A binder for this site on a Caulobacteraceae toxin of the type II RelE/ParE family faces a mixed chemical problem. The surface is mostly helical, with nonpolar side chains lying among acidic and basic ones, so covering it means accommodating both kinds of charge. All structures here are computed, and each shift in binding is a prediction that no experiment has checked.

Target sequence: MRRLDITARARRDTAAALRDSLRNFGPVAVDRYILLIEQAYADLCADPERPGARPDPEISPDLRLYPLRLSRMRVPPEDRVGRPRHIVAFRFDGATVRIVRLLHDGMDLPRRLG

Starting antibody Fv: VH: EVQLVESGGGLVQPGGSLRLSCAASGFKFKLSHMSWVRQAPGKGLEWVSVINSRRTTNYADSVKGRFTISRHNSKNTLYLQMNSLRAEDTAVYYCARISFSERVWGQGTTVTVSS VL: DIVMTQSPSFLSASVGDRVTITCRASQGIDDALAWYQQKPGKAPKLLIYAADYLSSGVPSRFSGSGSGTEFTLTISSLQPEDFATYYCQQDDIFSISTFGQGTKLEIK

This is the structural model for those sequences.
Amino acid sequence: MRRLDITARARRDTAAALRDSLRNFGPVAVDRYILLIEQAYADLCADPERPGARPDPEISPDLRLYPLRLSRMRVPPEDRVGRPRHIVAFRFDGATVRIVRLLHDGMDLPRRLG
Amino acid sequence: EVQLVESGGGLVQPGGSLRLSCAASGFKFKLSHMSWVRQAPGKGLEWVSVINSRRTTNYADSVKGRFTISRHNSKNTLYLQMNSLRAEDTAVYYCARISFSERVWGQGTTVTVSS
Amino acid sequence: DIVMTQSPSFLSASVGDRVTITCRASQGIDDALAWYQQKPGKAPKLLIYAADYLSSGVPSRFSGSGSGTEFTLTISSLQPEDFATYYCQQDDIFSISTFGQGTKLEIK
């Protein structure tokens, strides 16, 4: 199991997503979204090449995208997020999974890369 | 309704060990981030450790390698194993539930490290 | 590690005064900042989370502001029950959590 490293940019993205969830759906929804995010990070640390963790060759050969919805069914049904809209952008090596961004699927994913 | 009750504090000699417990009720413990925070007599708050719902942990540098946070989800109990205790570990230790919009603290348990 | 620095360390004020306490982060923390009130012999009480959201049951005379590296807690009209020690905390639920050193607010 690889170590998890979350970048400052990914932390800012996550705070924005949680603020939106709180505003729109209340604190129980926020708790469920946190659980989903943590499940997704655990799933990537166990297998960063799991189905749906796709490279994006137009961005970078070592950057992968993973929709949160693909970890949704690994959460007990009573605690699930209904329509999770965020995508994890990450890198990994033999020791570490590095979370780079948490992006809304309605964003222009093509490119805000530096 | 949310309650956190710490126990296991006491007097211990330098170099000794102590295990703190925190009994939790009124929320889904298994889904929660849990934390220990301490306060030395007359001093400010110092974060000690955190454990998330996936048992990922982190520690303050001052306790890393000596303290271990853990959880028993079926017992709704958080633990802090404290080894190689030093005089500067003397404090009231608070158990806290951490969520995005909520922070609930217990009343604390006192640890005194003295010869 | 992020260092949180509060100013002032001590503040003396009268009932009815407007009081401002500041907190500075050693690096950007966006809005991941909480404010706590602590009275002697009691556990801390959350006042403000996410820099400017008032916690449930906290009087509206308390407010928070700021983002990035600089944050303020304001009490618009000081009441007798507001004499306490105030702490800021870098409060990102996915990372290390650190407190400022505290600000003791005393009656003049």

Binder residues are labelled VH or VL, and numbering runs sequentially along each chain. Each variant is compared with the parent sequence, the best design so far.

## Variant 1: VH R97->L and F100->P

VH R97 forms a salt bridge with target D31, while VH F100, also in CDR-H3, rests against target L18, R19, L22 and V30. The variant is predicted to bind far more weakly and is dropped. It cannot be placed reliably on the target. Losing the charge, losing the ring or constraining the loop with proline could each contribute.

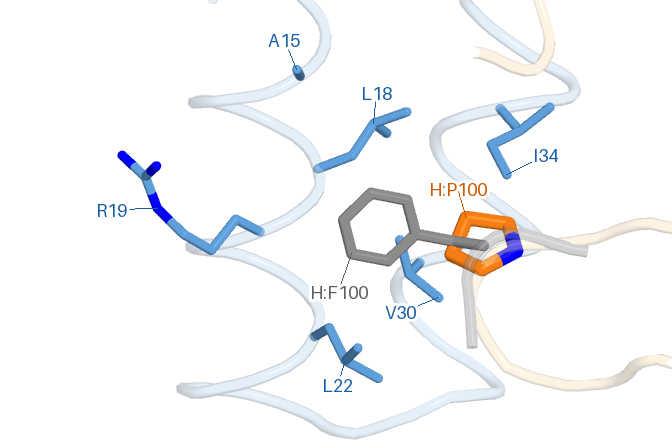
VH F100->P near target L18, R19, L22 and V30, with the old side chain gray, the new one orange and target residues blue. The close-ups each come from a single predicted structure, whose polar contacts are dashed; the text follows the consensus of the predictions, so the two can differ.

## Variant 2: VH N52->F

VH N52 in CDR-H2 lies against target E38. With phenylalanine, predicted binding is weaker, so asparagine stays. No dependable structure emerges, but a bulky nonpolar ring probably suits this acidic neighbor poorly.

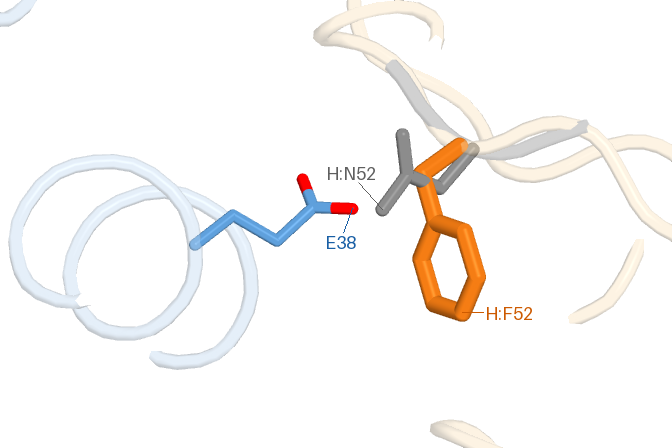
VH N52->F beside target E38.

## Variant 3: VH K28->R and F100->W

VH K28 in CDR-H1 pairs with target D79, and VH F100 covers the patch around target L22. This combination is predicted to bind more weakly and is discarded. Its contacts are uncertain, and although both mutations are conservative, either larger side chain might fit badly.

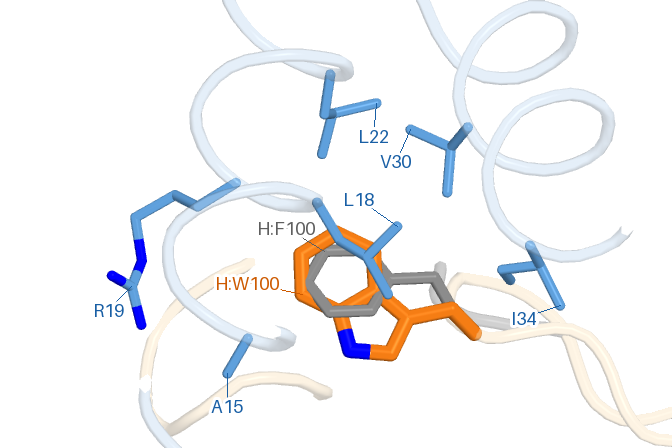
VH F100->W near target L18, R19, L22 and V30.

## Variant 4: VH N52->V and VL S95->T

VH N52 touches target E38, and VL S95 in CDR-L3 touches target R11. Predicted binding falls sharply, and the parent sequence stands. The model gives no trustworthy arrangement. Both new residues branch near the backbone, which might crowd their loops.

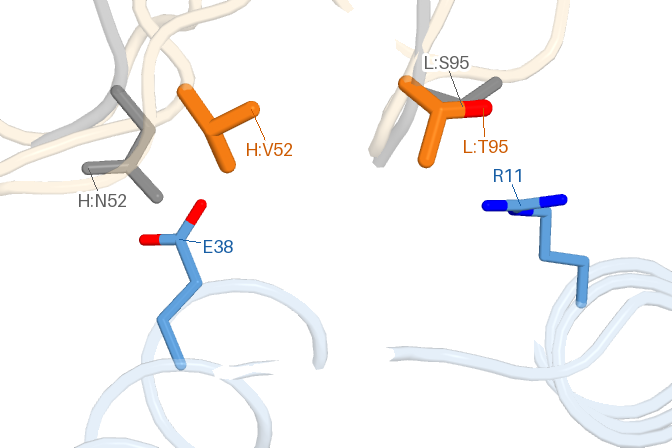
VL S95->T and VH N52->V with target R11 and E38.

## Variant 5: VL Y49->F

The framework residue VL Y49 leans on target L22. Removing its hydroxyl leaves predicted binding about the same, and tyrosine is retained. Phenylalanine keeps that contact while others shift, suggesting the hydroxyl contributes little.

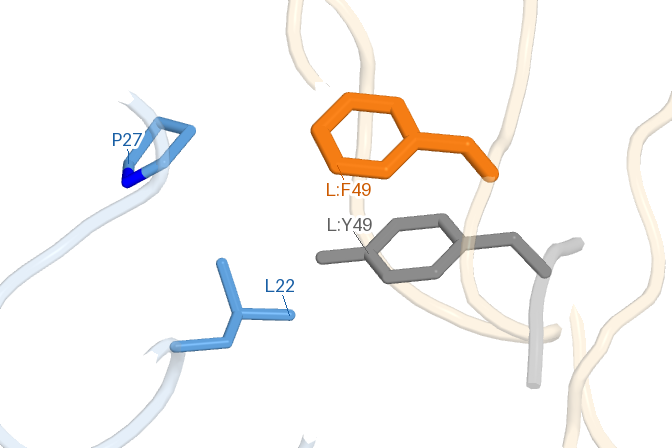
VL Y49->F with target L22 and P27.

## Variant 6: VH S53->G

VH S53 in CDR-H2 hydrogen-bonds to target E38. The variant is predicted to bind about as tightly and is not adopted. Glycine makes no lasting contact, so the bond seems dispensable, or is offset as VH F100 gains contacts with target D31 and I34.

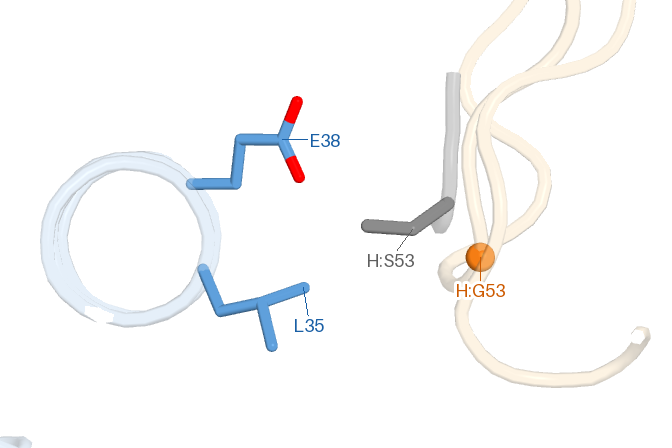
VH S53->G with target L35 and E38.

## Variant 7: VL I93->S and F94->H

In CDR-L3, VL I93 meets target I34, and VL F94 sits among target I6, T14, I37 and E38. The pair is predicted to bind much more weakly and is rejected. The geometry is unresolved, but polar replacements plausibly sacrifice hydrophobic burial at one or both positions.

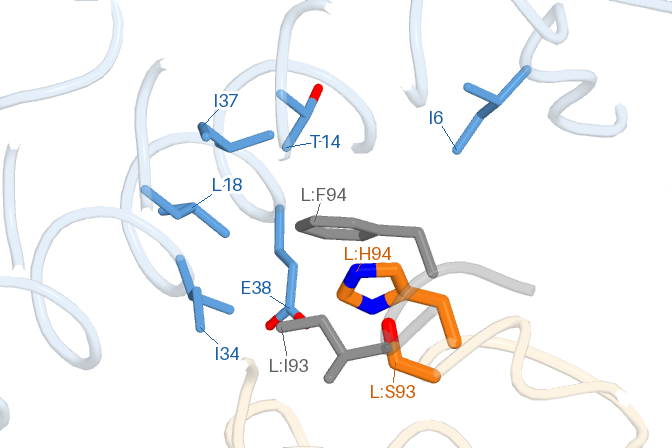
VL I93->S and F94->H near target I6, T14, I34 and I37.

## Variant 8: VL Y49->R

VL Y49, against target L22, now gives way to a flexible, positive side chain. This variant is predicted to bind more tightly and becomes the parent sequence. Arginine only grazes target P27. However, VH S101 gains contact with that proline and hydrogen-bonds to target D31, while VH F100 leaves target L18 and R19. The benefit may therefore be indirect, through a resettled CDR-H3.

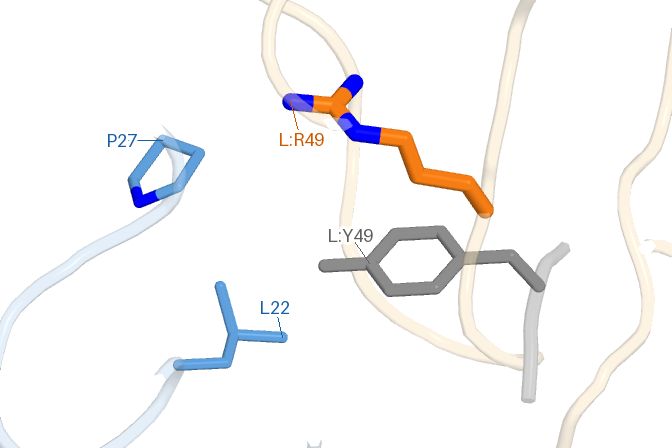
VL Y49->R with target L22 and P27.

## Variant 9: VH T56->F

VH T56 in CDR-H2 has no persistent contact with the target. Phenylalanine tightens predicted binding and is carried forward. Its ring reaches target M1, L4, A42 and C45, probably burying a nonpolar patch that threonine is too short to cover.

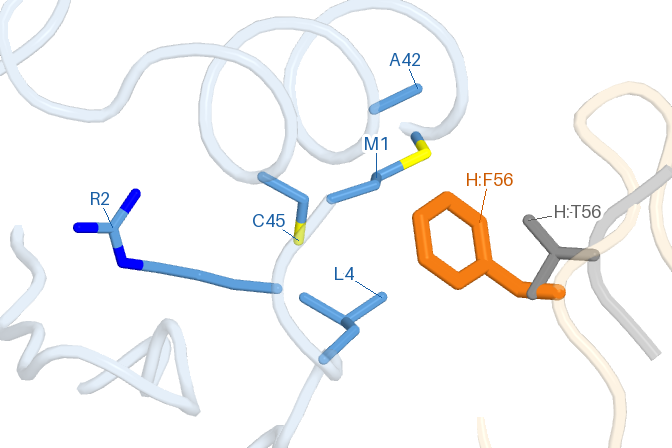
VH T56->F with target M1, L4, A42 and C45.

## Variant 10: VH S101->G

VH S101 in CDR-H3 touches target P27 and V28 and hydrogen-bonds to target D31 through both backbone and side chain. The glycine variant is predicted to bind more weakly, so serine remains. Only the backbone bond survives, suggesting that the hydroxyl and the close packing matter.

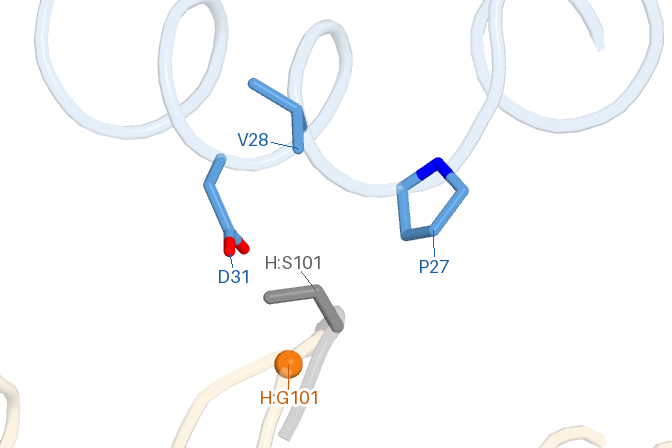
VH S101->G with target P27, V28 and D31.

## Variant 11: VH S99->R

VH S99 in CDR-H3 just brushes target D31. Predicted binding hardly moves, and the mutation is set aside. Arginine does form a salt bridge with the aspartate, but the cost of desolvating and ordering it may cancel the gain.

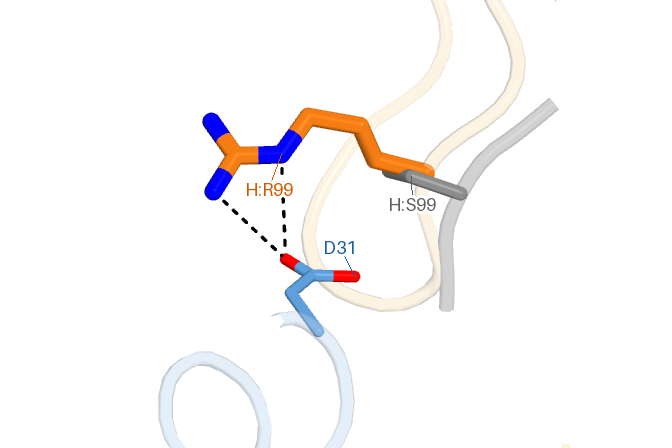
VH S99->R beside target D31.

## Variant 12: VH K28->R

VH K28 now pairs with target E78 and D79. Arginine makes no clear difference to predicted binding, so lysine stays. The salt bridges persist, which points to VH F100->W as the likelier problem in variant 3, although the parent sequence has since changed.

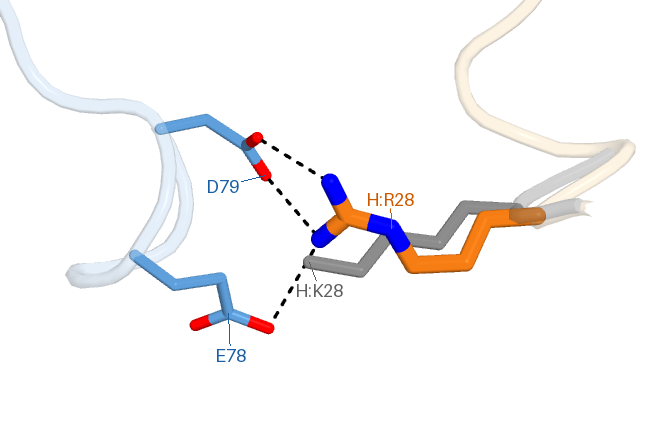
VH K28->R with target E78 and D79.

## Variant 13: VH R54->Q and S99->D

VH R54 in CDR-H2 lies along target E38, Q39 and A42, while VH S99 skims target D31. The double mutant is predicted to bind more tightly, and both mutations are kept. Glutamine preserves the packing and adds a hydrogen bond to target Q39, whereas aspartate remains marginal to the interface. That bond is a plausible cause, but neither mutation is tested alone.

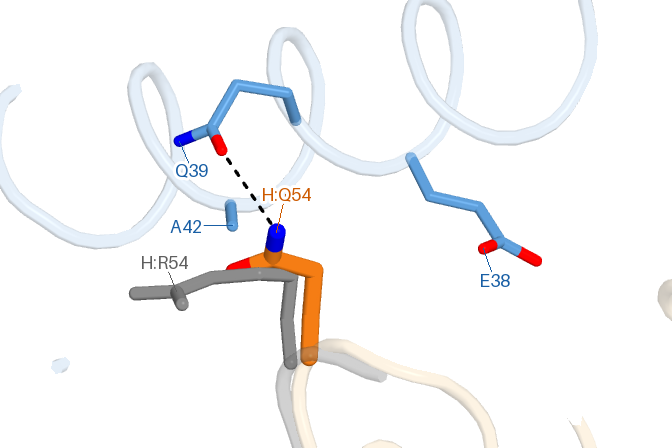
VH R54->Q with target E38, Q39 and A42.

## Variant 14: VL Y53->F

VL Y53 in CDR-L2 rests on target L22 and P27. Predicted binding is essentially unchanged, and the parent sequence keeps tyrosine. Phenylalanine touches the same residues, so the ring appears sufficient.

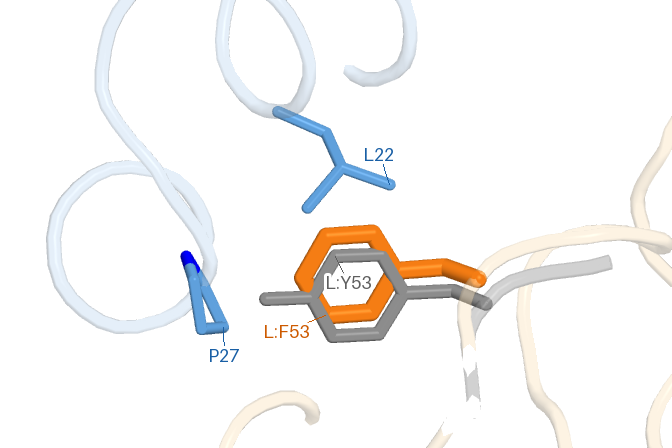
VL Y53->F with target L22 and P27.

## Variant 15: VH H33->R and VL S95->R

VH H33 in CDR-H1 hydrogen-bonds to target E38, and VL S95 now scarcely reaches target R11. With both arginines, the design is predicted to bind more tightly and replaces the parent sequence. VH R33 forms a salt bridge with target E38. VL R95 lies against target R11 despite their like charges, and VH D99 draws near target D31, another like-charged pair. The salt bridge and added packing may outweigh these repulsions, though the mutations' effects cannot be separated.

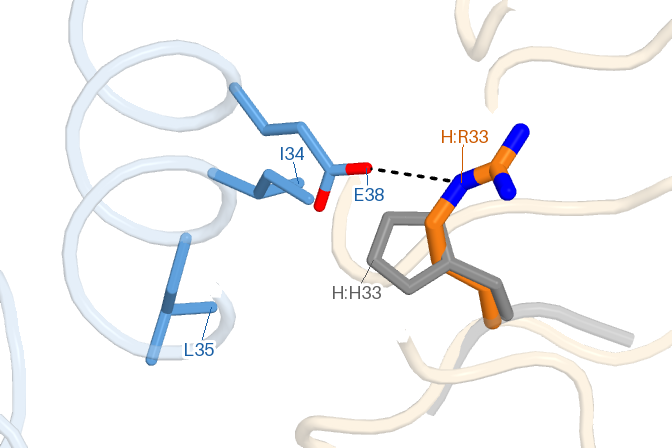
VH H33->R with target I34, L35 and E38.

## Variant 16: VH L31->V and S53->A

VH L31 in CDR-H1 contacts target L35, P76 and D79, and VH S53 bonds to target E38. Trimming both leaves predicted binding similar, and neither mutation is kept. Valine retains leucine's partners. Alanine loses the hydrogen bond, but VH N52 gains one to the same glutamate, perhaps compensating.

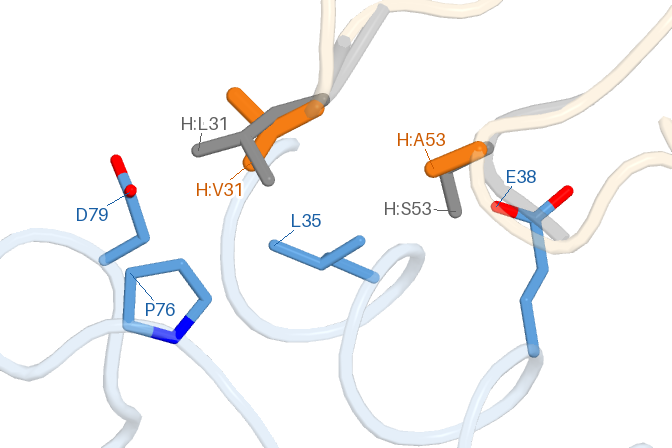
VH L31->V and S53->A with target L35, E38, P76 and D79.

## Variant 17: VL F94->W

VL F94 now nestles among target I6, R11, T14, I37 and Y41. The tryptophan variant is predicted to bind about equally well, so phenylalanine stays. The larger ring keeps these contacts and adds target E38, suggesting room for extra bulk but little reward.

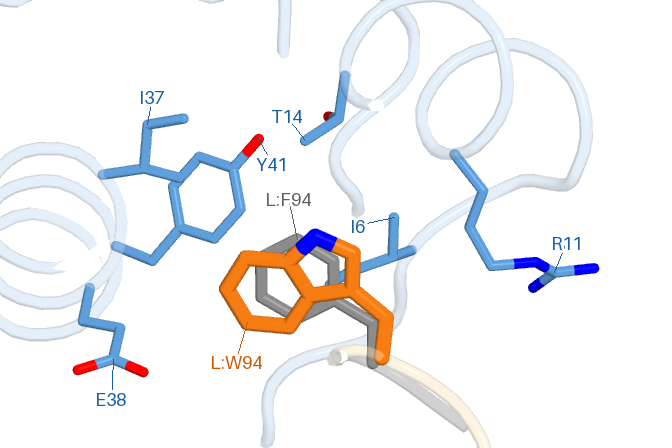
VL F94->W with target I6, R11, T14, I37, E38 and Y41.

## The resulting design

The best design is variant 15, predicted to bind far more tightly than the start, with a confidently modelled interface. It carries VH H33->R, R54->Q, T56->F and S99->D, with VL Y49->R and S95->R.

Final sequence: VH: EVQLVESGGGLVQPGGSLRLSCAASGFKFKLSRMSWVRQAPGKGLEWVSVINSQRFTNYADSVKGRFTISRHNSKNTLYLQMNSLRAEDTAVYYCARIDFSERVWGQGTTVTVSS VL: DIVMTQSPSFLSASVGDRVTITCRASQGIDDALAWYQQKPGKAPKLLIRAADYLSSGVPSRFSGSGSGTEFTLTISSLQPEDFATYYCQQDDIFRISTFGQGTKLEIK

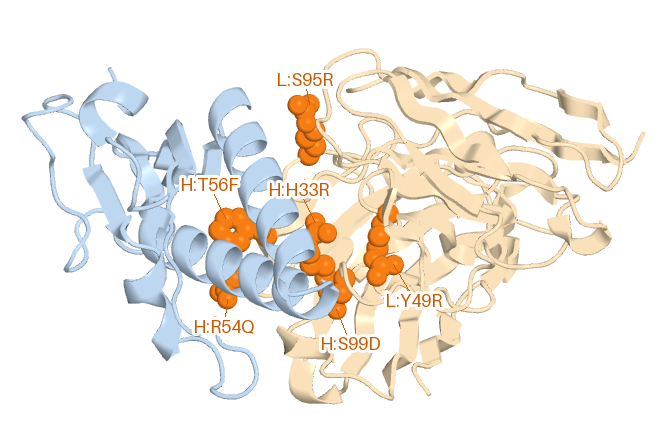
The final complex, with the target pale blue, the binder pale orange and side chains that differ from the start as orange spheres.

## What this target wants

The predictions favor aromatic rings on the nonpolar patches: VH F56 by target L4 and C45, VH F100 by target L22 and V30, and phenylalanine or tryptophan at VL 94 by target I6 and I37. VL I93 and a ring at VL 53 extend this cover.

Around these, the favored design places positive VH 28 and VH 33 against target E78/D79 and E38, and acidic VL D31 and D52 against target R19. VH S101 and Q54 supply hydrogen bonds to target D31 and Q39. Arginine is preferred at VL 49, apparently for indirect reasons.

The predictions disfavor phenylalanine at VH 52 and glycine at VH 101. Paired mutations also caution, less certainly, against proline or tryptophan at VH 100 and polar residues at VL 93 and 94. An added salt bridge, as at VH 99, does not by itself ensure tighter predicted binding.